The target is a bacterial cyclic nucleotide-binding domain-containing protein.

Target sequence (its residues carry no prefix below): MRRPDPDFTKYADFFDKKNIKEYKAGEYVFQKGDKGDCMFVVLDGQVEVVAEDRVLSVIEKGYIFGEMALIDSSPRSADVRALSDCTLASIDEYAFRFLVKRMPNFTLDILSVMANRLRSVNASLHLHH

Starting antibody Fv (heavy chain H: and light chain L:, each numbered sequentially): VH: QVQLQQPGAELVKPGASVKLSCKASGYDFEDSPIHWVKQRPGRGLEWIGRIFAFLGFEAYNEKFKSKATLQVDKPSSTAYMQLSSLTSEDSAVYYCARFEPESDTLRFYWGQGTTLTVSS VL: QAVVTQESALTTSPGETVTLTCRSSTGAVTGGNYANWVQEKPDHLFTGLIGGTSNRFPGVPARFSGSLIGDKAALTITGGQTEDEAIYFCALLYRALRVFGGGTKLTVL

A model of the two together, with the target as the first chain:
Amino acid sequence: MRRPDPDFTKYADFFDKKNIKEYKAGEYVFQKGDKGDCMFVVLDGQVEVVAEDRVLSVIEKGYIFGEMALIDSSPRSADVRALSDCTLASIDEYAFRFLVKRMPNFTLDILSVMANRLRSVNASLHLHH
Amino acid sequence: QVQLQQPGAELVKPGASVKLSCKASGYDFEDSPIHWVKQRPGRGLEWIGRIFAFLGFEAYNEKFKSKATLQVDKPSSTAYMQLSSLTSEDSAVYYCARFEPESDTLRFYWGQGTTLTVSS
Amino acid sequence: QAVVTQESALTTSPGETVTLTCRSSTGAVTGGNYANWVQEKPDHLFTGLIGGTSNRFPGVPARFSGSLIGDKAALTITGGQTEDEAIYFCALLYRALRVFGGGTKLTVL
């Protein structure tokens, strides 16, 4: 039983219109190893996370991806591409740090995503052992 | 005590521009977006757009993107909306509203509105 | 190009339960539309009632409730009172944009 991630579209009033972009199905948002300078919120449609030619997960409307690069400055750990035509909002490091500083619920929502991802990894590890 | 103070009325001629003000008090002005809403009698409410003072982020209803320009003055905690090329269709009550960002309730605090009359 | 549709007018009586609805032109209203309900009384007095579909704002009487009913957002007034005579607007979030309905004029006789 998996807990749903928080819906981040409630932060829409903090998105800049210039950072809202459309992607066509199959278009890459970023690729593994890219330097990450923003995270993303899916406003419409879906994206898929791909590693080693396998789809690892599907990120649906309301949910986030790409946040790890902002949290620990790591390169992108997987490819992400549009599964359907989609609309994404990007949040750069400056806006991210503002939200963390001023919006406690945003921080708790990020932590909830991290907790869910950790639970998913733990379940996967038990299946491999 | 969140308050958004707007002038009660503005009278302007067709073709001119006007800059409507919204002075905020009772909170940190930079912490939340200011929204602008148009009301004409019998026509309901129309969301014009919003501006986020700290980051300078703007978003507009497509209908108003060539009509309205949103601005802020951080030192005076004042939001502005400039309306250009005024016609009688722009006669309406215009509200500013503060969106409460710290709650899943998504509450707006409304100004009392400015009645704009565009008349020859 | 979303359009939000509300009943233009409804009539009720004190003590009666009335439900106002809010329909989206793009499909079913969901929690992701963060339906917001606002009351307008004379002299342009706007009071927020409900946000996030069902969350009643502090100080709002318990007789006001919000929900999803079928494909619509709904505002229910259980045991309406004469002071509830007002115009009620809903607003829906579409991506990063907000759209208001035309408002429902509630008459309490």

Every structure and every effect on binding described here is predicted by computation rather than measured.

## Trial 1: H:Asp31 and L:Arg98

H:D31Q/L:R98K is predicted to be harmful. In the parent, which is the starting design, H:Asp31 in CDR-H1 forms a salt bridge with the target's Arg102, and L:Arg98 in CDR-L3 forms one with Asp13. Glutamine removes the first charge, while lysine keeps the second but gives up arginine's broad, hydrogen-bonding guanidinium group.

The variant cannot be placed on the target with confidence, so its contacts are unknown. Weakened charge pairing is a plausible cause, though neither swap can be singled out. The parent stays.

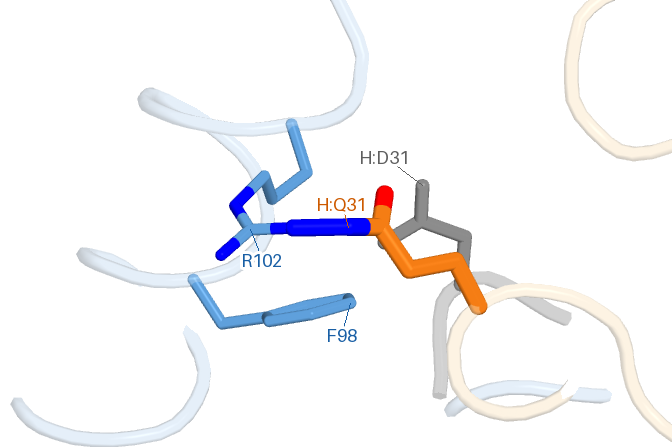
H:D31Q is shown with Phe98 and Arg102, with the old side chain in gray, the new one in orange and target residues in blue. Dashes in these pictures mark polar contacts in a single prediction; the text follows the consensus of the predictions, so the two can differ.

## Trial 2: H:Asp28 and H:Glu58

The calculation strongly favors H:D28T/H:E58T. H:Asp28 in CDR-H1 has a salt bridge to Arg102, which threonine only grazes. In CDR-H2, position 58 hydrogen-bonds to Lys17 from backbone to backbone, and that bond survives the change of side chain. Elsewhere, H:Glu102 gains packing and a hydrogen bond with Asn105.

These contacts do not readily explain so large a gain, although they show that the salt bridge from position 28 can be spared in this combination. Both threonines pass into the new parent.

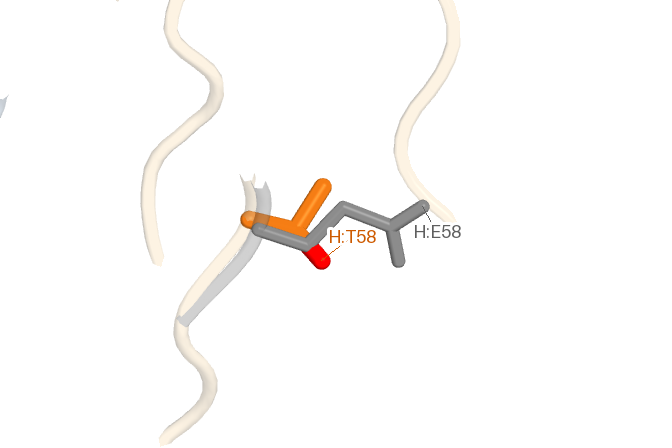
H:E58T is shown in close-up, with no target residue near enough to be drawn.

## Trial 3: H:Pro33 and H:Leu106

H:P33L/H:L106V is predicted to be very harmful. H:Pro33 in CDR-H1 packs against Asp13 and Phe14, whereas H:Leu106 in CDR-H3 merely brushes Lys10. The variant yields no reliable arrangement on the target.

Proline is compact and restrains the backbone, so leucine could crowd this spot or loosen the loop. That makes position 33 the more natural suspect, but a branched valine could also disturb CDR-H3. Neither swap is kept.

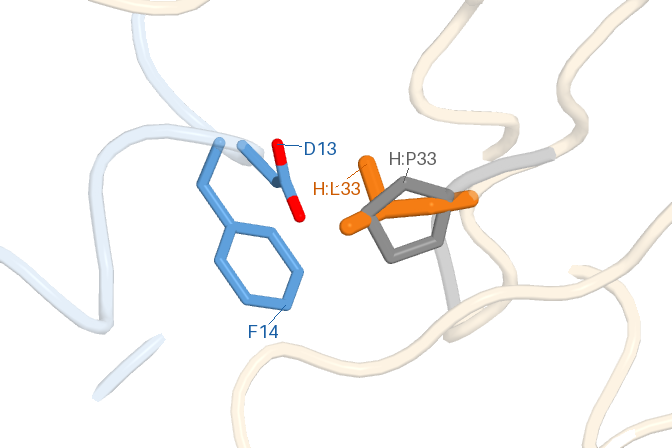
H:P33L is shown with Asp13 and Phe14.

## Trial 4: H:Phe54 and L:Gly32

H:F54W/L:G32D is disfavored by the calculation. H:Phe54 in CDR-H2 lies against Tyr94 and Phe98, and the larger tryptophan retains only Phe98. L:Gly32 in CDR-L1 sits at the edge of contact with Asp7 and Thr9. Aspartate there reaches Lys61 but also puts a negative charge close to Asp7.

L:Tyr34 loses its hydrogen bond to the Asp7 backbone, L:Leu93 leaves Thr9, and H:Asp31 stops packing on Arg102. Repulsion from Asp7 may unsettle the light chain, and the tryptophan may contribute too. The parent is retained.

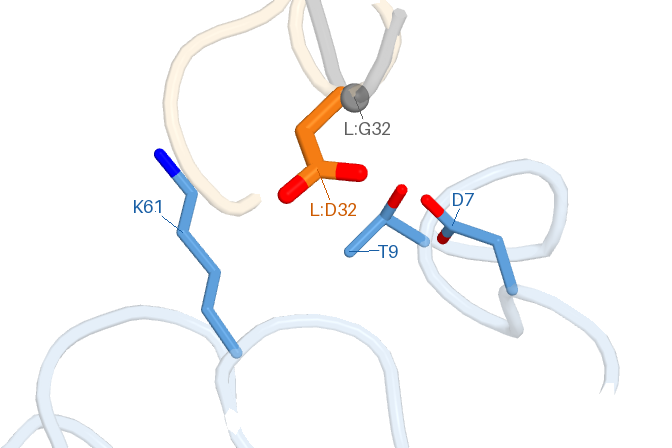
L:G32D is shown with Asp7, Thr9 and Lys61.

## Trial 5: H:Leu55, H:Phe57 and L:Tyr34

The prediction for H:L55R/H:F57W/L:Y34F is one of considerable harm. H:Leu55 covers Tyr94 and Ala95; arginine keeps Tyr94 and finds a salt bridge with Asp92, but leaves Ala95. H:Phe57 rests on Phe15 and Asp16, while tryptophan packs on Phe14, Asp16 and Ala95 and hydrogen-bonds to Asp16. Next door, the backbone bond from H:Thr58 to Lys17 disappears.

At light-chain position 34, phenylalanine preserves tyrosine's packing on Asp7, Thr9 and Lys10 but, lacking the hydroxyl, loses the hydrogen bonding to Asp7. L:Leu93 also loses Thr9. The new polar contacts apparently fail to repay these losses, and all three swaps are dropped.

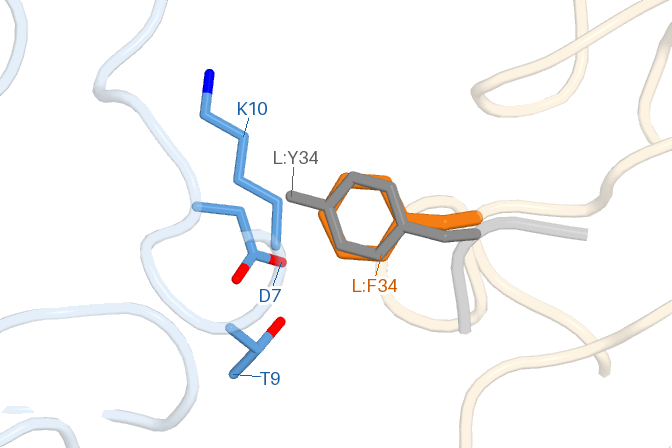
L:Y34F is shown with Asp7, Thr9 and Lys10.

## Trial 6: H:Leu55 and L:Arg95

H:L55F/L:R95K is predicted to be helpful. Phenylalanine keeps the leucine's contacts with Tyr94 and Ala95 and extends to Phe98, as might be expected of a broad ring on a hydrophobic helix face. In CDR-L3, lysine preserves the arginine's salt bridge with Asp44 and its packing on Asp44 and Thr87, and adds a hydrogen bond to Thr87.

H:Asp31 gives up its packing on Arg102. Each swap adds to existing contacts without changing charge, so either could account for the gain. This variant becomes the parent.

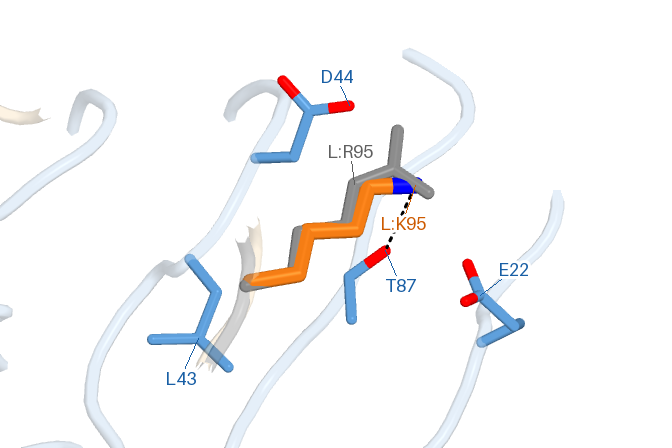
L:R95K is shown with Glu22, Leu43, Asp44 and Thr87.

## Trial 7: H:Phe52 and H:Glu102

The calculation disfavors H:F52H/H:E102K. Histidine touches Phe14 and Phe98 just as H:Phe52 does, but brings a polar ring between hydrophobic partners. H:Glu102 in CDR-H3 packs on Met103 and Asn105 and hydrogen-bonds to both the backbone and side chain of Asn105. Lysine keeps only the Met103 packing and the bond made by its own backbone.

H:Arg50 trades its bond to the Asp13 backbone for a salt bridge, and H:Phe54 gains Tyr94, while H:Pro33 loses Phe14 and H:Phe57 loses Phe15. Both the polar ring and the charge reversal could be costly. The parent stands.

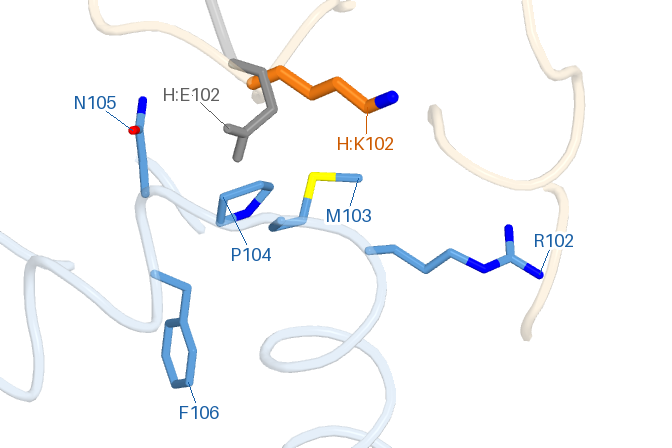
H:E102K is shown with the target's Arg102, Met103, Pro104, Asn105 and Phe106.

## Trial 8: H:Arg50 and H:Phe52

H:R50L/H:F52G is heavily disfavored by the calculation. H:Arg50 in CDR-H2 hydrogen-bonds to the backbone of Ala12, Asp13 and Phe15. Leucine still packs on Asp13, but its side chain cannot donate hydrogen bonds. Glycine at 52 makes no stable contact, abandoning Phe14 and Phe98.

H:Thr58 loses its bond to Lys17, and H:Phe99 comes away from Asp13. New packing by H:Phe54 on Tyr94, H:Phe57 on Phe14 and H:Ala59 on Lys17 does not appear to compensate. The pair probably removes a polar anchor and a hydrophobic one together, and it is set aside.

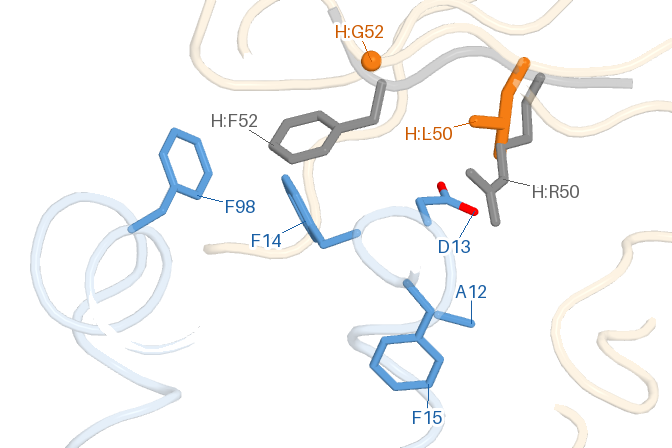
H:R50L and H:F52G are shown with Ala12, Asp13, Phe14, Phe15 and Phe98.

## Trial 9: H:Phe52, H:Pro101 and L:Gly32

H:F52L/H:P101L/L:G32S comes out as helpful in the prediction. Leucine at 52 holds both Phe14 and Phe98, suggesting that a nonpolar side chain can serve without a ring. In CDR-H3, H:Pro101 packs on Phe14 and Met103, whereas leucine lies against Lys10, Tyr11 and Phe14. Serine turns the marginal contact of L:Gly32 into a hydrogen bond with Asp7, without the charge that aspartate brought.

H:Asp104 gains a salt bridge with Lys10, H:Asp31 packs on Arg102 again, and H:Glu102 leaves Met103. The salt bridge of L:Lys95 moves from Asp44 to Glu22. The credit cannot be divided among the swaps, and all three enter the parent.

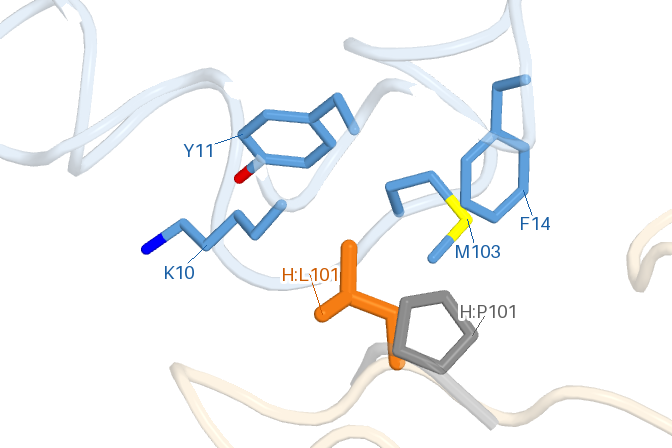
H:P101L is shown with Lys10, Tyr11, Phe14 and Met103.

## Trial 10: H:Phe54 and L:Ser32

A large harmful effect is predicted for H:F54L/L:S32P. In this parent H:Phe54 packs on Phe98 and Arg102, and leucine keeps only Phe98. Proline replaces the serine's hydrogen bond to Asp7 with packing, along with a backbone hydrogen bond to Thr9.

H:Leu52 loses Phe98, H:Phe99 loses Phe14 and L:Lys95 loses Leu43. In exchange, H:Asp31 reaches Phe98, L:Leu93 reaches Thr9 and L:Lys95 pairs with Asp44. A flat ring may suit the arginine better than leucine does, and proline may strain CDR-L1. The parent is unchanged.

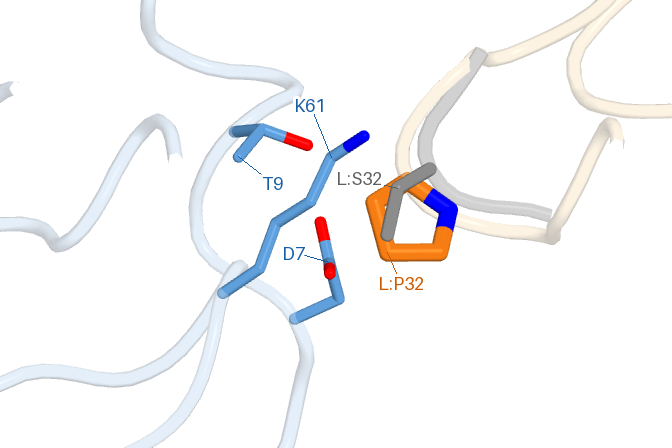
L:S32P is shown with Asp7, Thr9 and Lys61.

## Trial 11: H:Ser103 and H:Asp104

H:S103G/H:D104N is predicted to be harmless, with no clear gain either. Position 103 in CDR-H3 only skims Lys10 and Asn105, whether it is serine or glycine. Asparagine at 104 converts the salt bridge with Lys10 into a hydrogen bond, so that charge pair seems to matter little. With no advantage, the variant does not replace the parent.

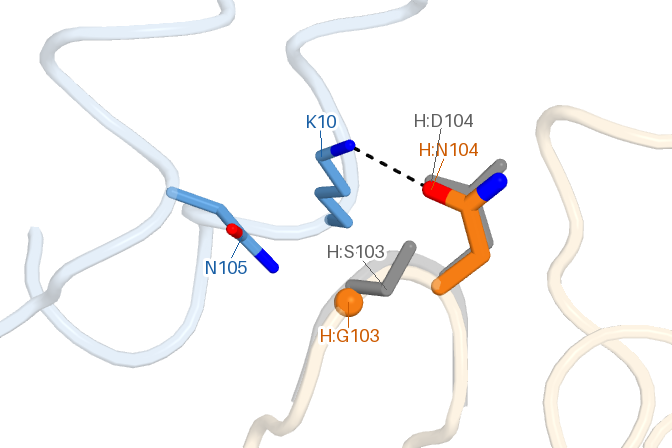
H:S103G and H:D104N are shown with Lys10 and Asn105.

## Trial 12: H:Phe54 and H:Asp104

The calculation neither favors nor disfavors H:F54Y/H:D104N. Tyrosine reproduces the phenylalanine's packing on Phe98 and Arg102, so there appears to be room for a hydroxyl. This time H:Asn104 packs on Asn105 instead of bonding to Lys10, and L:Leu93 picks up Thr9. The Lys10 salt bridge again looks dispensable, and the parent carries on.

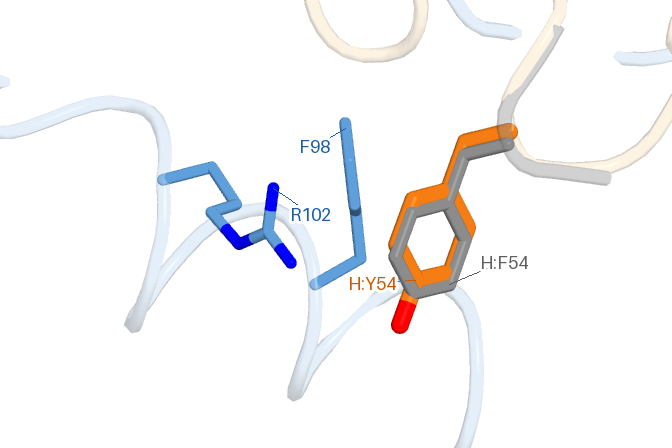
H:F54Y is shown with Phe98 and Arg102.

## Trial 13: H:Phe99 and H:Asp104

For H:F99I/H:D104S, the predicted effect is harmful. H:Phe99 in CDR-H3 packs on Asp13 and Phe14, while isoleucine has only a glancing contact with Asp13. Serine at 104 loses the salt bridge and scarcely reaches Lys10. H:His35 stops packing on Asp13, H:Leu52 loses Phe98 and L:Lys95 loses Leu43, though L:Lys95 pairs with Asp44 and L:Leu93 gains Thr9.

Since the Lys10 salt bridge has been removed before without evident cost, thinner packing around Asp13 is the likelier cause, but serine is not cleared. Both swaps are discarded.

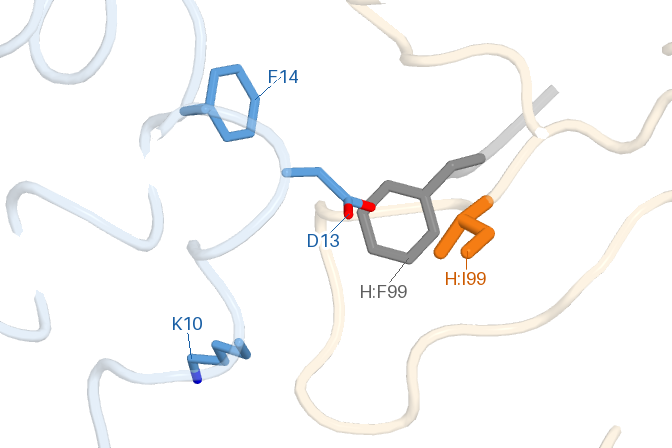
H:F99I is shown with Lys10, Asp13 and Phe14.

## Trial 14: H:Phe54 and H:Phe99

H:F54Y/H:F99L is harmless by the calculation, leaving the design about level with the parent. Tyrosine again keeps Phe98 and Arg102. Leucine at 99 loses Phe14 but, unlike isoleucine, stays packed on Asp13. H:His35 loses its hydrogen bond to Asp13, while H:Arg50 gains a salt bridge with it.

The comparison suggests that position 99 matters more for covering Asp13 than for reaching Phe14, although the accompanying swaps differ. The parent is kept.

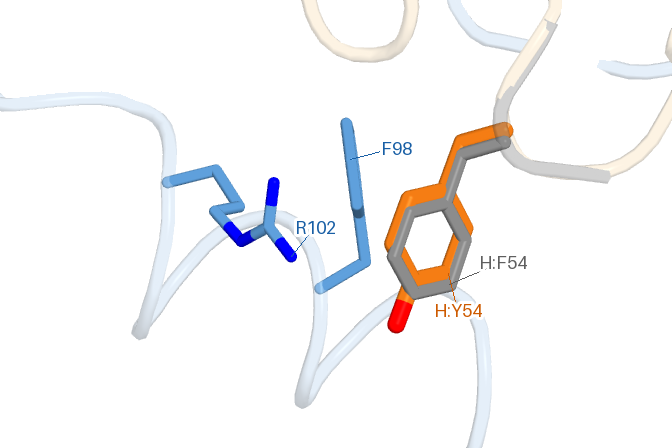
H:F54Y is shown with Phe98 and Arg102.

## The resulting design

The best design is the one from trial 9, carrying H:D28T/H:F52L/H:L55F/H:E58T/H:P101L/L:G32S/L:R95K. The calculation favors it over the start by a wide margin and models its interface with confidence.

Final sequence: VH: QVQLQQPGAELVKPGASVKLSCKASGYTFEDSPIHWVKQRPGRGLEWIGRILAFFGFTAYNEKFKSKATLQVDKPSSTAYMQLSSLTSEDSAVYYCARFELESDTLRFYWGQGTTLTVSS VL: QAVVTQESALTTSPGETVTLTCRSSTGAVTGSNYANWVQEKPDHLFTGLIGGTSNRFPGVPARFSGSLIGDKAALTITGGQTEDEAIYFCALLYKALRVFGGGTKLTVL

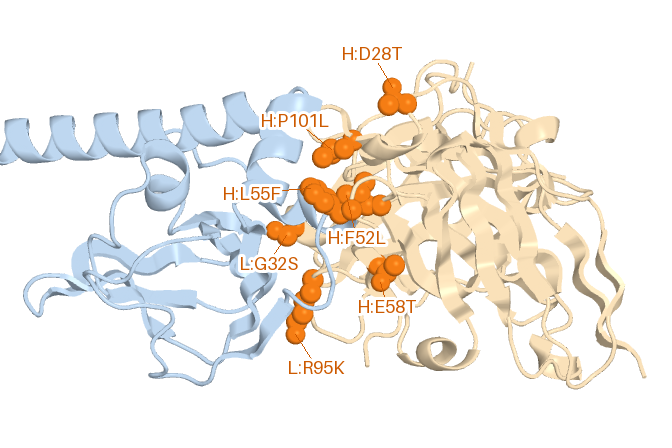
The whole final complex is shown with the target in pale blue, the binder in pale orange and the side chains that differ from the start as orange spheres.

## What this target wants

Because swaps were tested in combination, these preferences are inferences. The predictions favor a closely surrounded Asp13, with hydrogen bonding from H:His35, a salt bridge from L:Arg98, and packing from H:Pro33 and a phenylalanine or leucine at H:99. H:Arg50 secures the target backbone at Ala12, Asp13 and Phe15.

They also favor nonpolar cover for Phe14, Tyr94, Ala95 and Phe98: leucine or phenylalanine at H:52, phenylalanine at H:55, and phenylalanine or tyrosine at H:54, which also meets Arg102. H:Leu101 extends this cover to Lys10 and Tyr11. H:Phe57 rests on Phe15 and Asp16, beside the backbone bond from H:Thr58 to Lys17.

At the edges, the favored design offers neutral hydroxyls to Asp7 (L:Ser32 and L:Tyr34), an acid to Arg102 (H:Asp31) and a positive charge to the Glu22 and Asp44 patch (L:Lys95). Positions H:103 and H:104 look more permissive, and an acid at H:28 seems unnecessary.

The disfavored combinations point to what to avoid: an acid or proline at L:32, loss of H:Arg50, H:Pro33 or the L:Tyr34 hydroxyl, histidine or glycine at H:52, leucine or tryptophan at H:54, isoleucine at H:99, and new positive charges at H:55 or H:102. An added salt bridge is no assurance of better predicted binding, especially when existing packing and hydrogen bonds are lost alongside it.